Shaping a nanobody against DNA polymerase III subunit chi

The nanobody covers a patch of helix and loop on DNA polymerase III subunit chi from Alteromonadaceae. A helical stretch presents several acidic side chains and a tryptophan, while the adjoining loops supply a phenylalanine, prolines and another glutamate. Nothing here is measured: the structures are computed, and each swap's effect is inferred from the predicted interface.

Target sequence: MPQVIFYQLTSSDNGVAGRASEVIASAFANKQKISVLCDTQAQAEEVDELLWQLPADRFVPHNLFGEGPQSGTPVEICWRPEQVARRQMVVNVGSGMVPSPNQHRQIIDFVPVDENAKQAARVRYKNYQQAGCNMQFKSA

Starting nanobody: QLQLVESGGGLVQAGGSMRLSCAASRNIADFRVGWHRQAPGKQRELVAKIFETITSYADSVKGRFTISRDNTKNTVYLQMNSLKVEDTAVYYCAAIDYERLAGYWGQGTQVTVSS

Computed backbone of the complex, before any changes:
Amino acid sequence: MPQVIFYQLTSSDNGVAGRASEVIASAFANKQKISVLCDTQAQAEEVDELLWQLPADRFVPHNLFGEGPQSGTPVEICWRPEQVARRQMVVNVGSGMVPSPNQHRQIIDFVPVDENAKQAARVRYKNYQQAGCNMQFKSA
Amino acid sequence: QLQLVESGGGLVQAGGSMRLSCAASRNIADFRVGWHRQAPGKQRELVAKIFETITSYADSVKGRFTISRDNTKNTVYLQMNSLKVEDTAVYYCAAIDYERLAGYWGQGTQVTVSS
Repeated sequence: MPQVIFYQLTSSDNGVAGRASEVIASAFANKQKISVLCDTQAQAEEVDELLWQLPADRFVPHNLFGEGPQSGTPVEICWRPEQVARRQMVVNVGSGMVPSPNQHRQIIDFVPVDENAKQAARVRYKNYQQAGCNMQFKSA
Repeated sequence: QLQLVESGGGLVQAGGSMRLSCAASRNIADFRVGWHRQAPGKQRELVAKIFETITSYADSVKGRFTISRDNTKNTVYLQMNSLKVEDTAVYYCAAIDYERLAGYWGQGTQVTVSS
């Protein structure tokens, strides 16, 4: 029964990808293996670039799906649902629900500032809840 | 400690060619190495990368840019052909040591493409 945590973003965040990079860095520090799910390859490449730069004082090892060592790195960035490995944590920067949420221990999701994106996040929240996930909401 | 030093940048006319070099202070044969660029007012973007025999390129440079490495010289190259004004940027070399889980950046080299 996975835990799903929604983080509410504010105008002071650097968007979903910026906030996600902070959560990813924290999870890596706690020795977790992470999949990041994006909507497009371009979005995945944005996350890849952010993880080269953030946090400023250390490097988070990461790879785009299809690149990196055979066993992968602690952070693997995906842009298609079928690319998501069975890892304990998935960080969802995309607009759709993480598929088969019961394959993961934790799912991290976001509530963006944009009103249309907030509505999409509300739909994801309800879908996770209907799937029997343990829901948690964290404000900024 | 690993140091990366980029060289080979400068001014070039559109349609021209240029080769950038990323010299490493020690062996990087097992590292993932990438070239990134940042144009004025834009976010930094990955341009090309190499790990083992696998290479990958941004769509905007496919067919024009080639990444390669010479492990005897601890150097990674970016061959840039058919240059466009929109290729103007500071180009950075970056490397990941997957064994030590460490990443490294160079200080960058300016590439300016004039029309």

Residues are numbered sequentially along each chain, not by an antibody scheme. At the start, the binder's H36, A94, I96 and W105 gather around target W52, and its F51, Y98 and L101 lie against the target's loops. Binder R32 and K49 form salt bridges with target D48 and E67, respectively. Each variant is built from and compared with the parent sequence, the best binder so far.

The first variant combines K49Y, S56K and L101Y, and with little predicted change it is set aside. Binder Y49 trades the salt bridge to target E67 for a hydrogen bond, while K56 touches E67 without serine's hydrogen bond. Y101 reaches target F28 and P74 as well as P61, so broader nonpolar contact may offset weaker polar pairing.

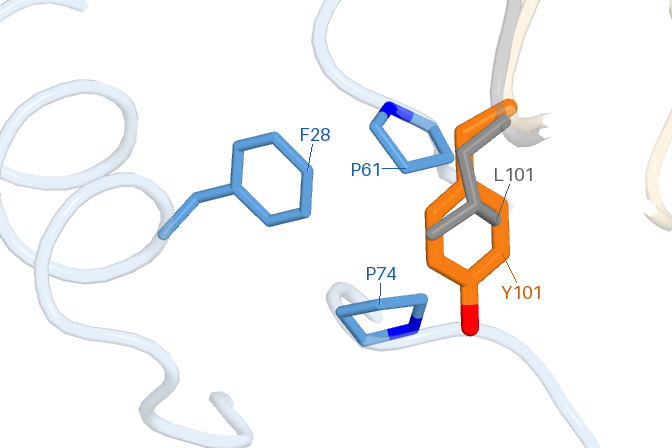
Binder swap L101Y is shown with target F28, P61 and P74, with the old side chain gray, the new one orange and the target's residues blue. Throughout, dashed lines are the polar contacts of just the one model drawn; the text counts only contacts that most of the models share.

Y104F leaves the prediction about level and is not kept. Either ring only grazes target W52, which suggests that the tyrosine hydroxyl does little at the interface.

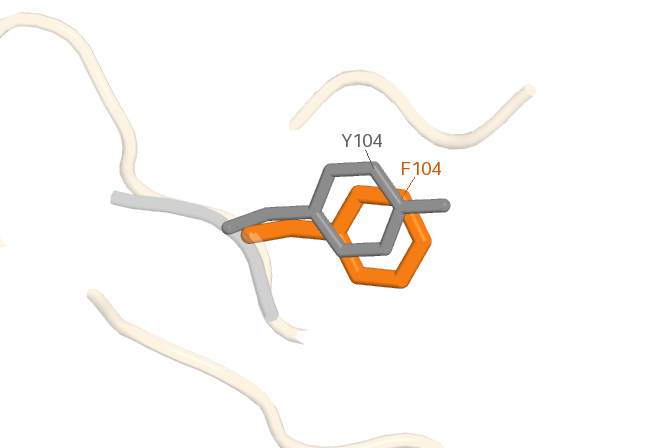
Binder swap Y104F is shown, with no target residue near enough to draw.

F51R brings a predicted loss. The parent's phenylalanine rests against target G68 and P69, a stretch of loop that probably suits a flat ring better than a flexible, charged chain. The variant cannot be placed reliably, so its own contacts are unknown.

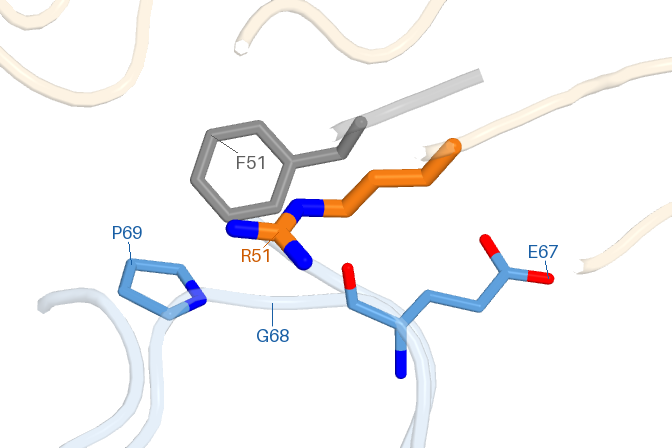
Binder swap F51R is shown with target E67, G68 and P69.

Pairing K49E with I96R gives a predicted loss, and the binding geometry is uncertain. One swap puts a negative charge where lysine pairs with target E67, and the other puts a positive charge where isoleucine meets target W52 and F59. Either could be responsible.

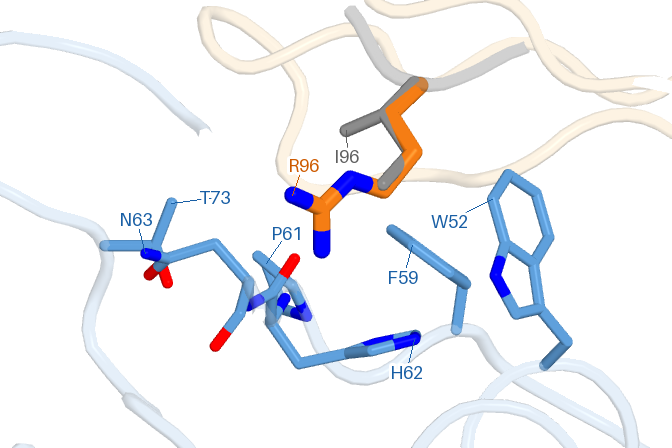
Binder swap I96R, laid onto the parent's pose, is shown with target W52, F59, P61, H62, N63 and T73.

With L101W, the result is a predicted loss. Leucine sits against target P61, and tyrosine is accommodated there in the first variant. Tryptophan's double ring may be too bulky, though there is no dependable structure to confirm this.

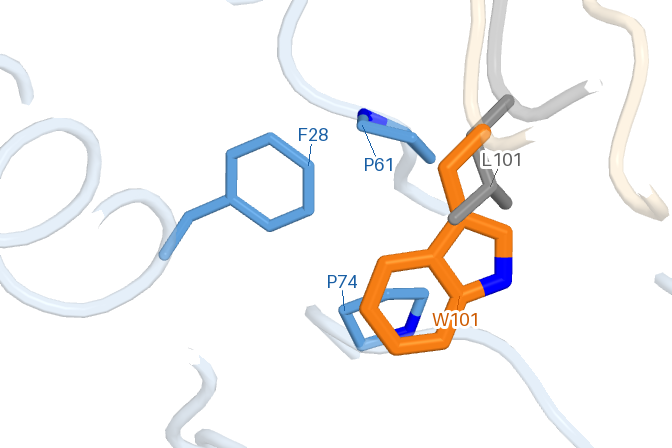
Binder swap L101W is shown with target F28, P61 and P74.

S56R, A58R and A102V together yield a predicted gain and enter the parent sequence. Where serine offers a hydrogen bond to target E67, binder R56 forms salt bridges with both E45 and E67. Binder R58 pairs with target E49, which alanine does not reach. Nearby, binder H36 loses its hydrogen bond to E49, L46 settles against that glutamate, and R44 gains a backbone hydrogen bond to target Q53. Position 102 only brushes target F59 either way, so matching arginines to the acidic surface is the likely benefit, although this variant isolates no single swap.

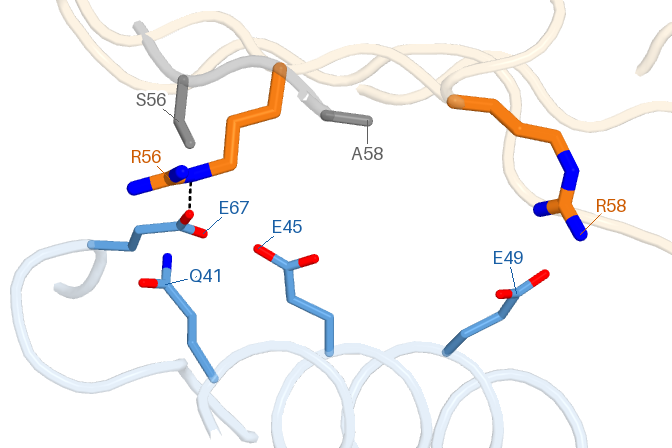
Binder swaps S56R and A58R are shown with target Q41, E45, E49 and E67.

R32S produces a large predicted gain and is carried forward. It removes a salt bridge with target D48 and most of this position's contact with W52. Elsewhere, binder R44 comes against target Q53, I54 meets target E67, and R56 shifts its close packing from target E67 to E45. The small serine may let the whole binder seat better, which would mean that a side chain can make a salt bridge and still hinder the fit.

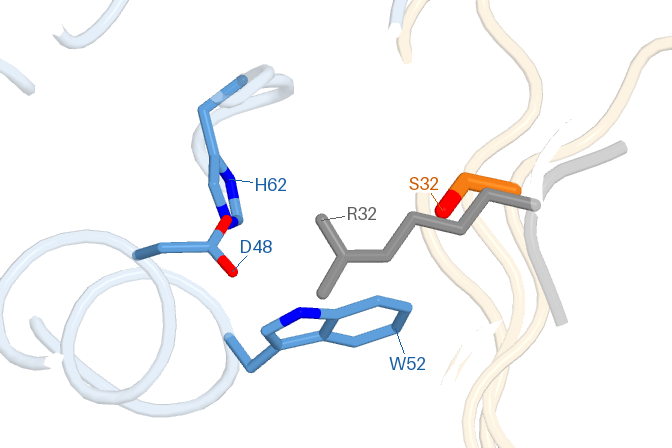
Binder swap R32S is shown with target D48, W52 and H62.

Combining E99D with V102A, which restores the starting alanine, gives a predicted gain, and both swaps are kept. Neither acid at position 99 holds a steady contact, and A102 only skims target F59 and P61. The contacts do not explain this result.

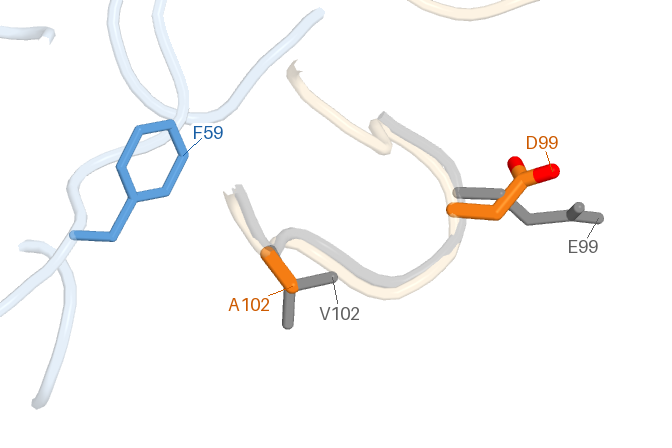
Binder swaps V102A and E99D are shown with target F59.

F51Y, R56T and I96M cause a large predicted loss. Binder Y51 still lies against target G68 and P69 but leaves E67, while M96 keeps isoleucine's partners and adds target H62. T56 hydrogen bonds to target E67 but gives up arginine's salt bridges and its contact with target L64. That is a plausible cause, though binder R44 and L46 also lose their hold on the target helix.

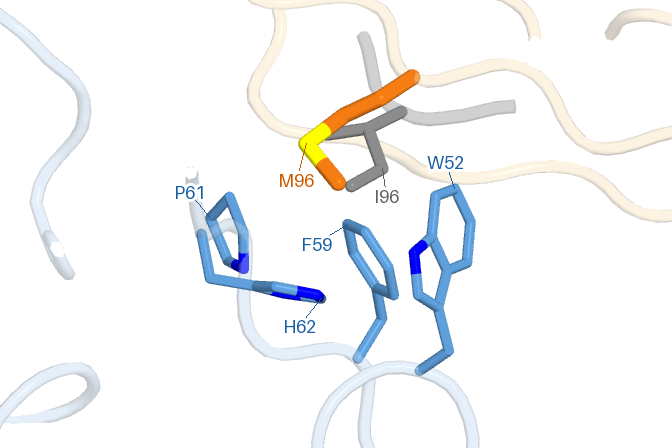
Binder swap I96M is shown with target W52, F59, P61 and H62.

For R58N with L101M, the predicted loss is large. Binder N58, shorter and uncharged, loses the salt bridge to target E49. M101 retains target P61 and P74 but misses F28, which leucine reaches in the current parent. Both swaps could contribute.

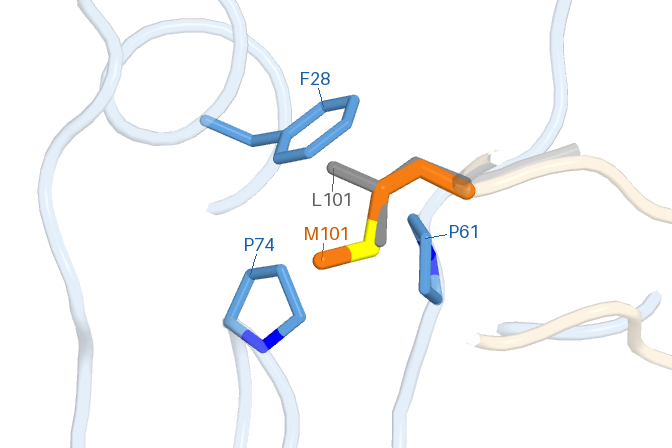
Binder swap L101M is shown with target F28, P61 and P74.

The variant carrying K49Y, R56E and A94M shows a large predicted loss and docks differently. In the parent, binder K49 pairs with target D48 and E67, R56 pairs with target E45 and E67, and A94 fits against target W52. Now Y49 lies by target W52, F59, P61 and H62, E56 by target G68, and M94 by the target's R58 and F59. Lost charge attraction and crowding near the tryptophan could each displace the binder.

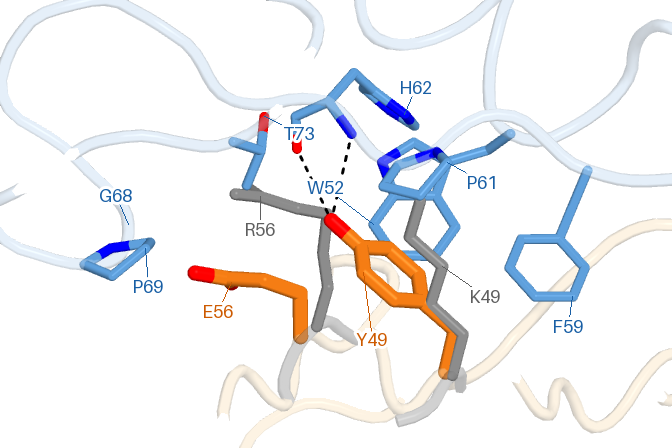
Binder swaps K49Y and R56E are shown with target W52, F59, P61, H62, G68, P69 and T73, with the parent laid onto the new pose.

K49N, F51Y and I96F lead to a large predicted loss, also with an altered pose. Binder N49 lacks lysine's salt bridges and meets target F59. Y51 moves to target F28 and P61, and F96 leaves the nonpolar patch around target W52 for the target's D57 and R58. With so much rearranged, no one swap can be blamed.

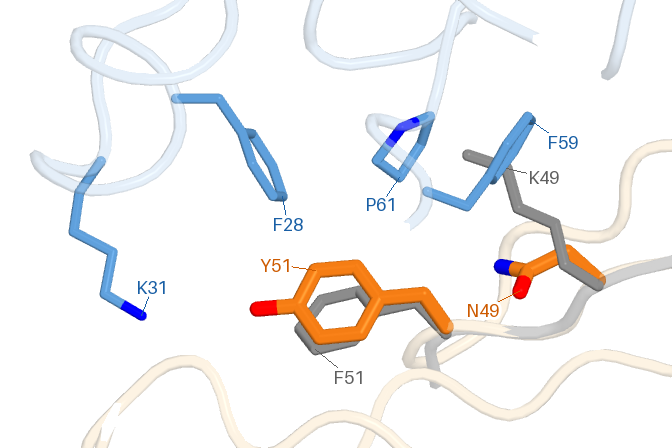
Binder swaps F51Y and K49N are shown with target F28, K31, F59 and P61, with the parent laid onto the new pose.

I54G results in a predicted loss. Glycine has no side chain to replace isoleucine against target E67, and binder R44 and L46 lose their contacts with target Q53 and E49, although H36 regains its hydrogen bond to E49. Isoleucine may both cover the glutamate and steady the binder's loop.

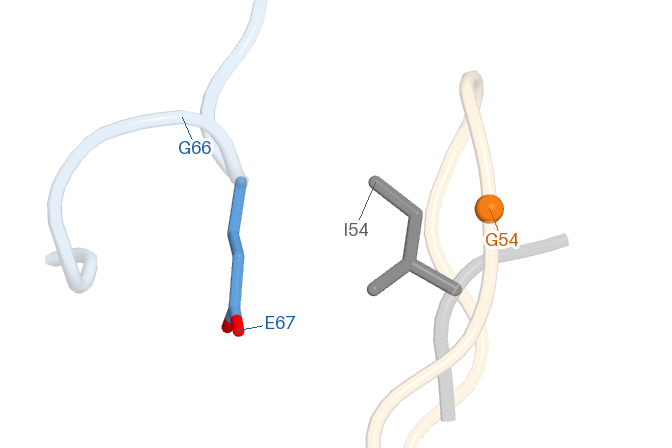
Binder swap I54G is shown with target G66 and E67.

R56T on its own gives a large predicted loss. A hydrogen bond to target E67 replaces the salt bridges to E45 and E67 and the contact with L64. Binder F51 and I54 also slip off E67, and I96 off target P61. Arginine's reach and charge appear to secure the surrounding interface, and this swap could be enough to explain the loss in the earlier variant containing it.

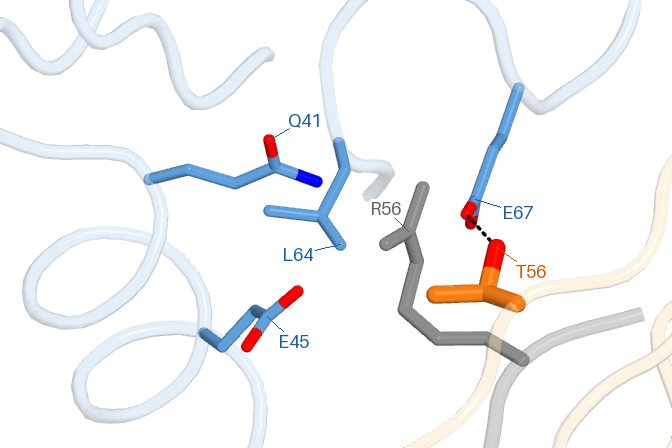
Binder swap R56T is shown with target Q41, E45, L64 and E67.

When R58I accompanies A102L, a large predicted loss follows. Binder I58 cannot pair with target E49, L102 loses alanine's faint contact with target F59 and P61, and R44 lies less closely against target Q53. The missing salt bridge seems the likeliest cause.

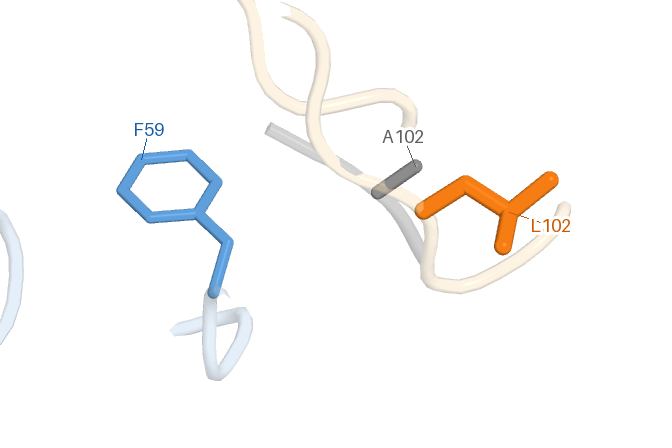
Binder swap A102L is shown with target F59.

R58H alone brings a large predicted loss. Histidine, shorter and mostly neutral, makes no lasting contact with target E49, and binder R44 again loosens against target Q53. This isolates position 58 and suggests that the asparagine and isoleucine variants suffer from the same missing charge pair.

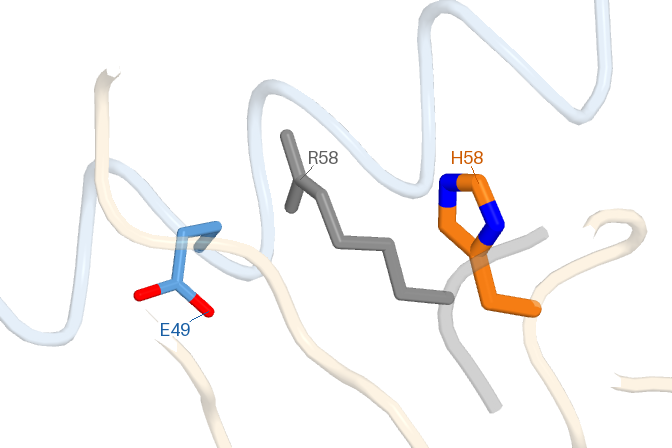
Binder swap R58H is shown with target E49.

I96M with L101E is predicted to make little difference, so the parent sequence stands. Binder M96 keeps target W52, F59 and P61 and adds H62, while E101 keeps target F28 and P61 but loses P74. Both positions seem to allow some variation, unless the two effects cancel.

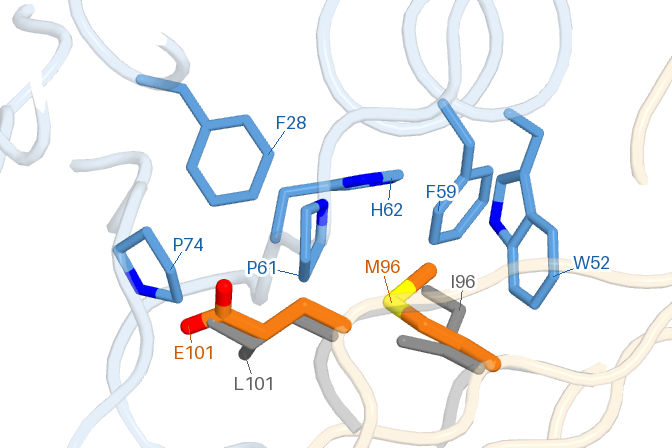
Binder swaps I96M and L101E are shown with target F28, W52, F59, P61, H62 and P74.

The best design overall carries R32S, S56R, A58R and E99D. It shows a large predicted gain over the start, and its interface is modelled with confidence.

Final nanobody: QLQLVESGGGLVQAGGSMRLSCAASRNIADFSVGWHRQAPGKQRELVAKIFETITRYRDSVKGRFTISRDNTKNTVYLQMNSLKVEDTAVYYCAAIDYDRLAGYWGQGTQVTVSS

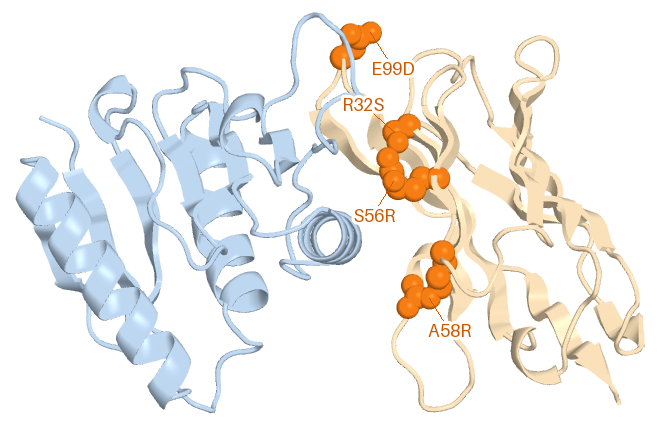
The whole final complex is shown with the target pale blue, the binder pale orange and the side chains that differ from the start as orange spheres.

Against this target, the predictions favor long, positively charged side chains facing the acidic surface. The clearest cases are binder R56, between target E45 and E67, and binder R58, opposite target E49, with K49 adding salt bridges to target D48 and E67. They also favor a largely nonpolar face, with binder A94, I96 and W105 around target W52, L101 against target F28, P61 and P74, and F51, I54 and Y98 along the target loop from E67 to T73. A small serine is preferred to arginine at binder position 32.

The predictions argue against shortening or neutralizing the binder's arginines at 56 and 58, replacing the ring at 51 with arginine, removing the side chain at 54, or placing tryptophan at 101. Acids at 49 or 56, methionine at 94, and arginine or phenylalanine at 96 also look unfavorable, though that evidence comes only from combined swaps.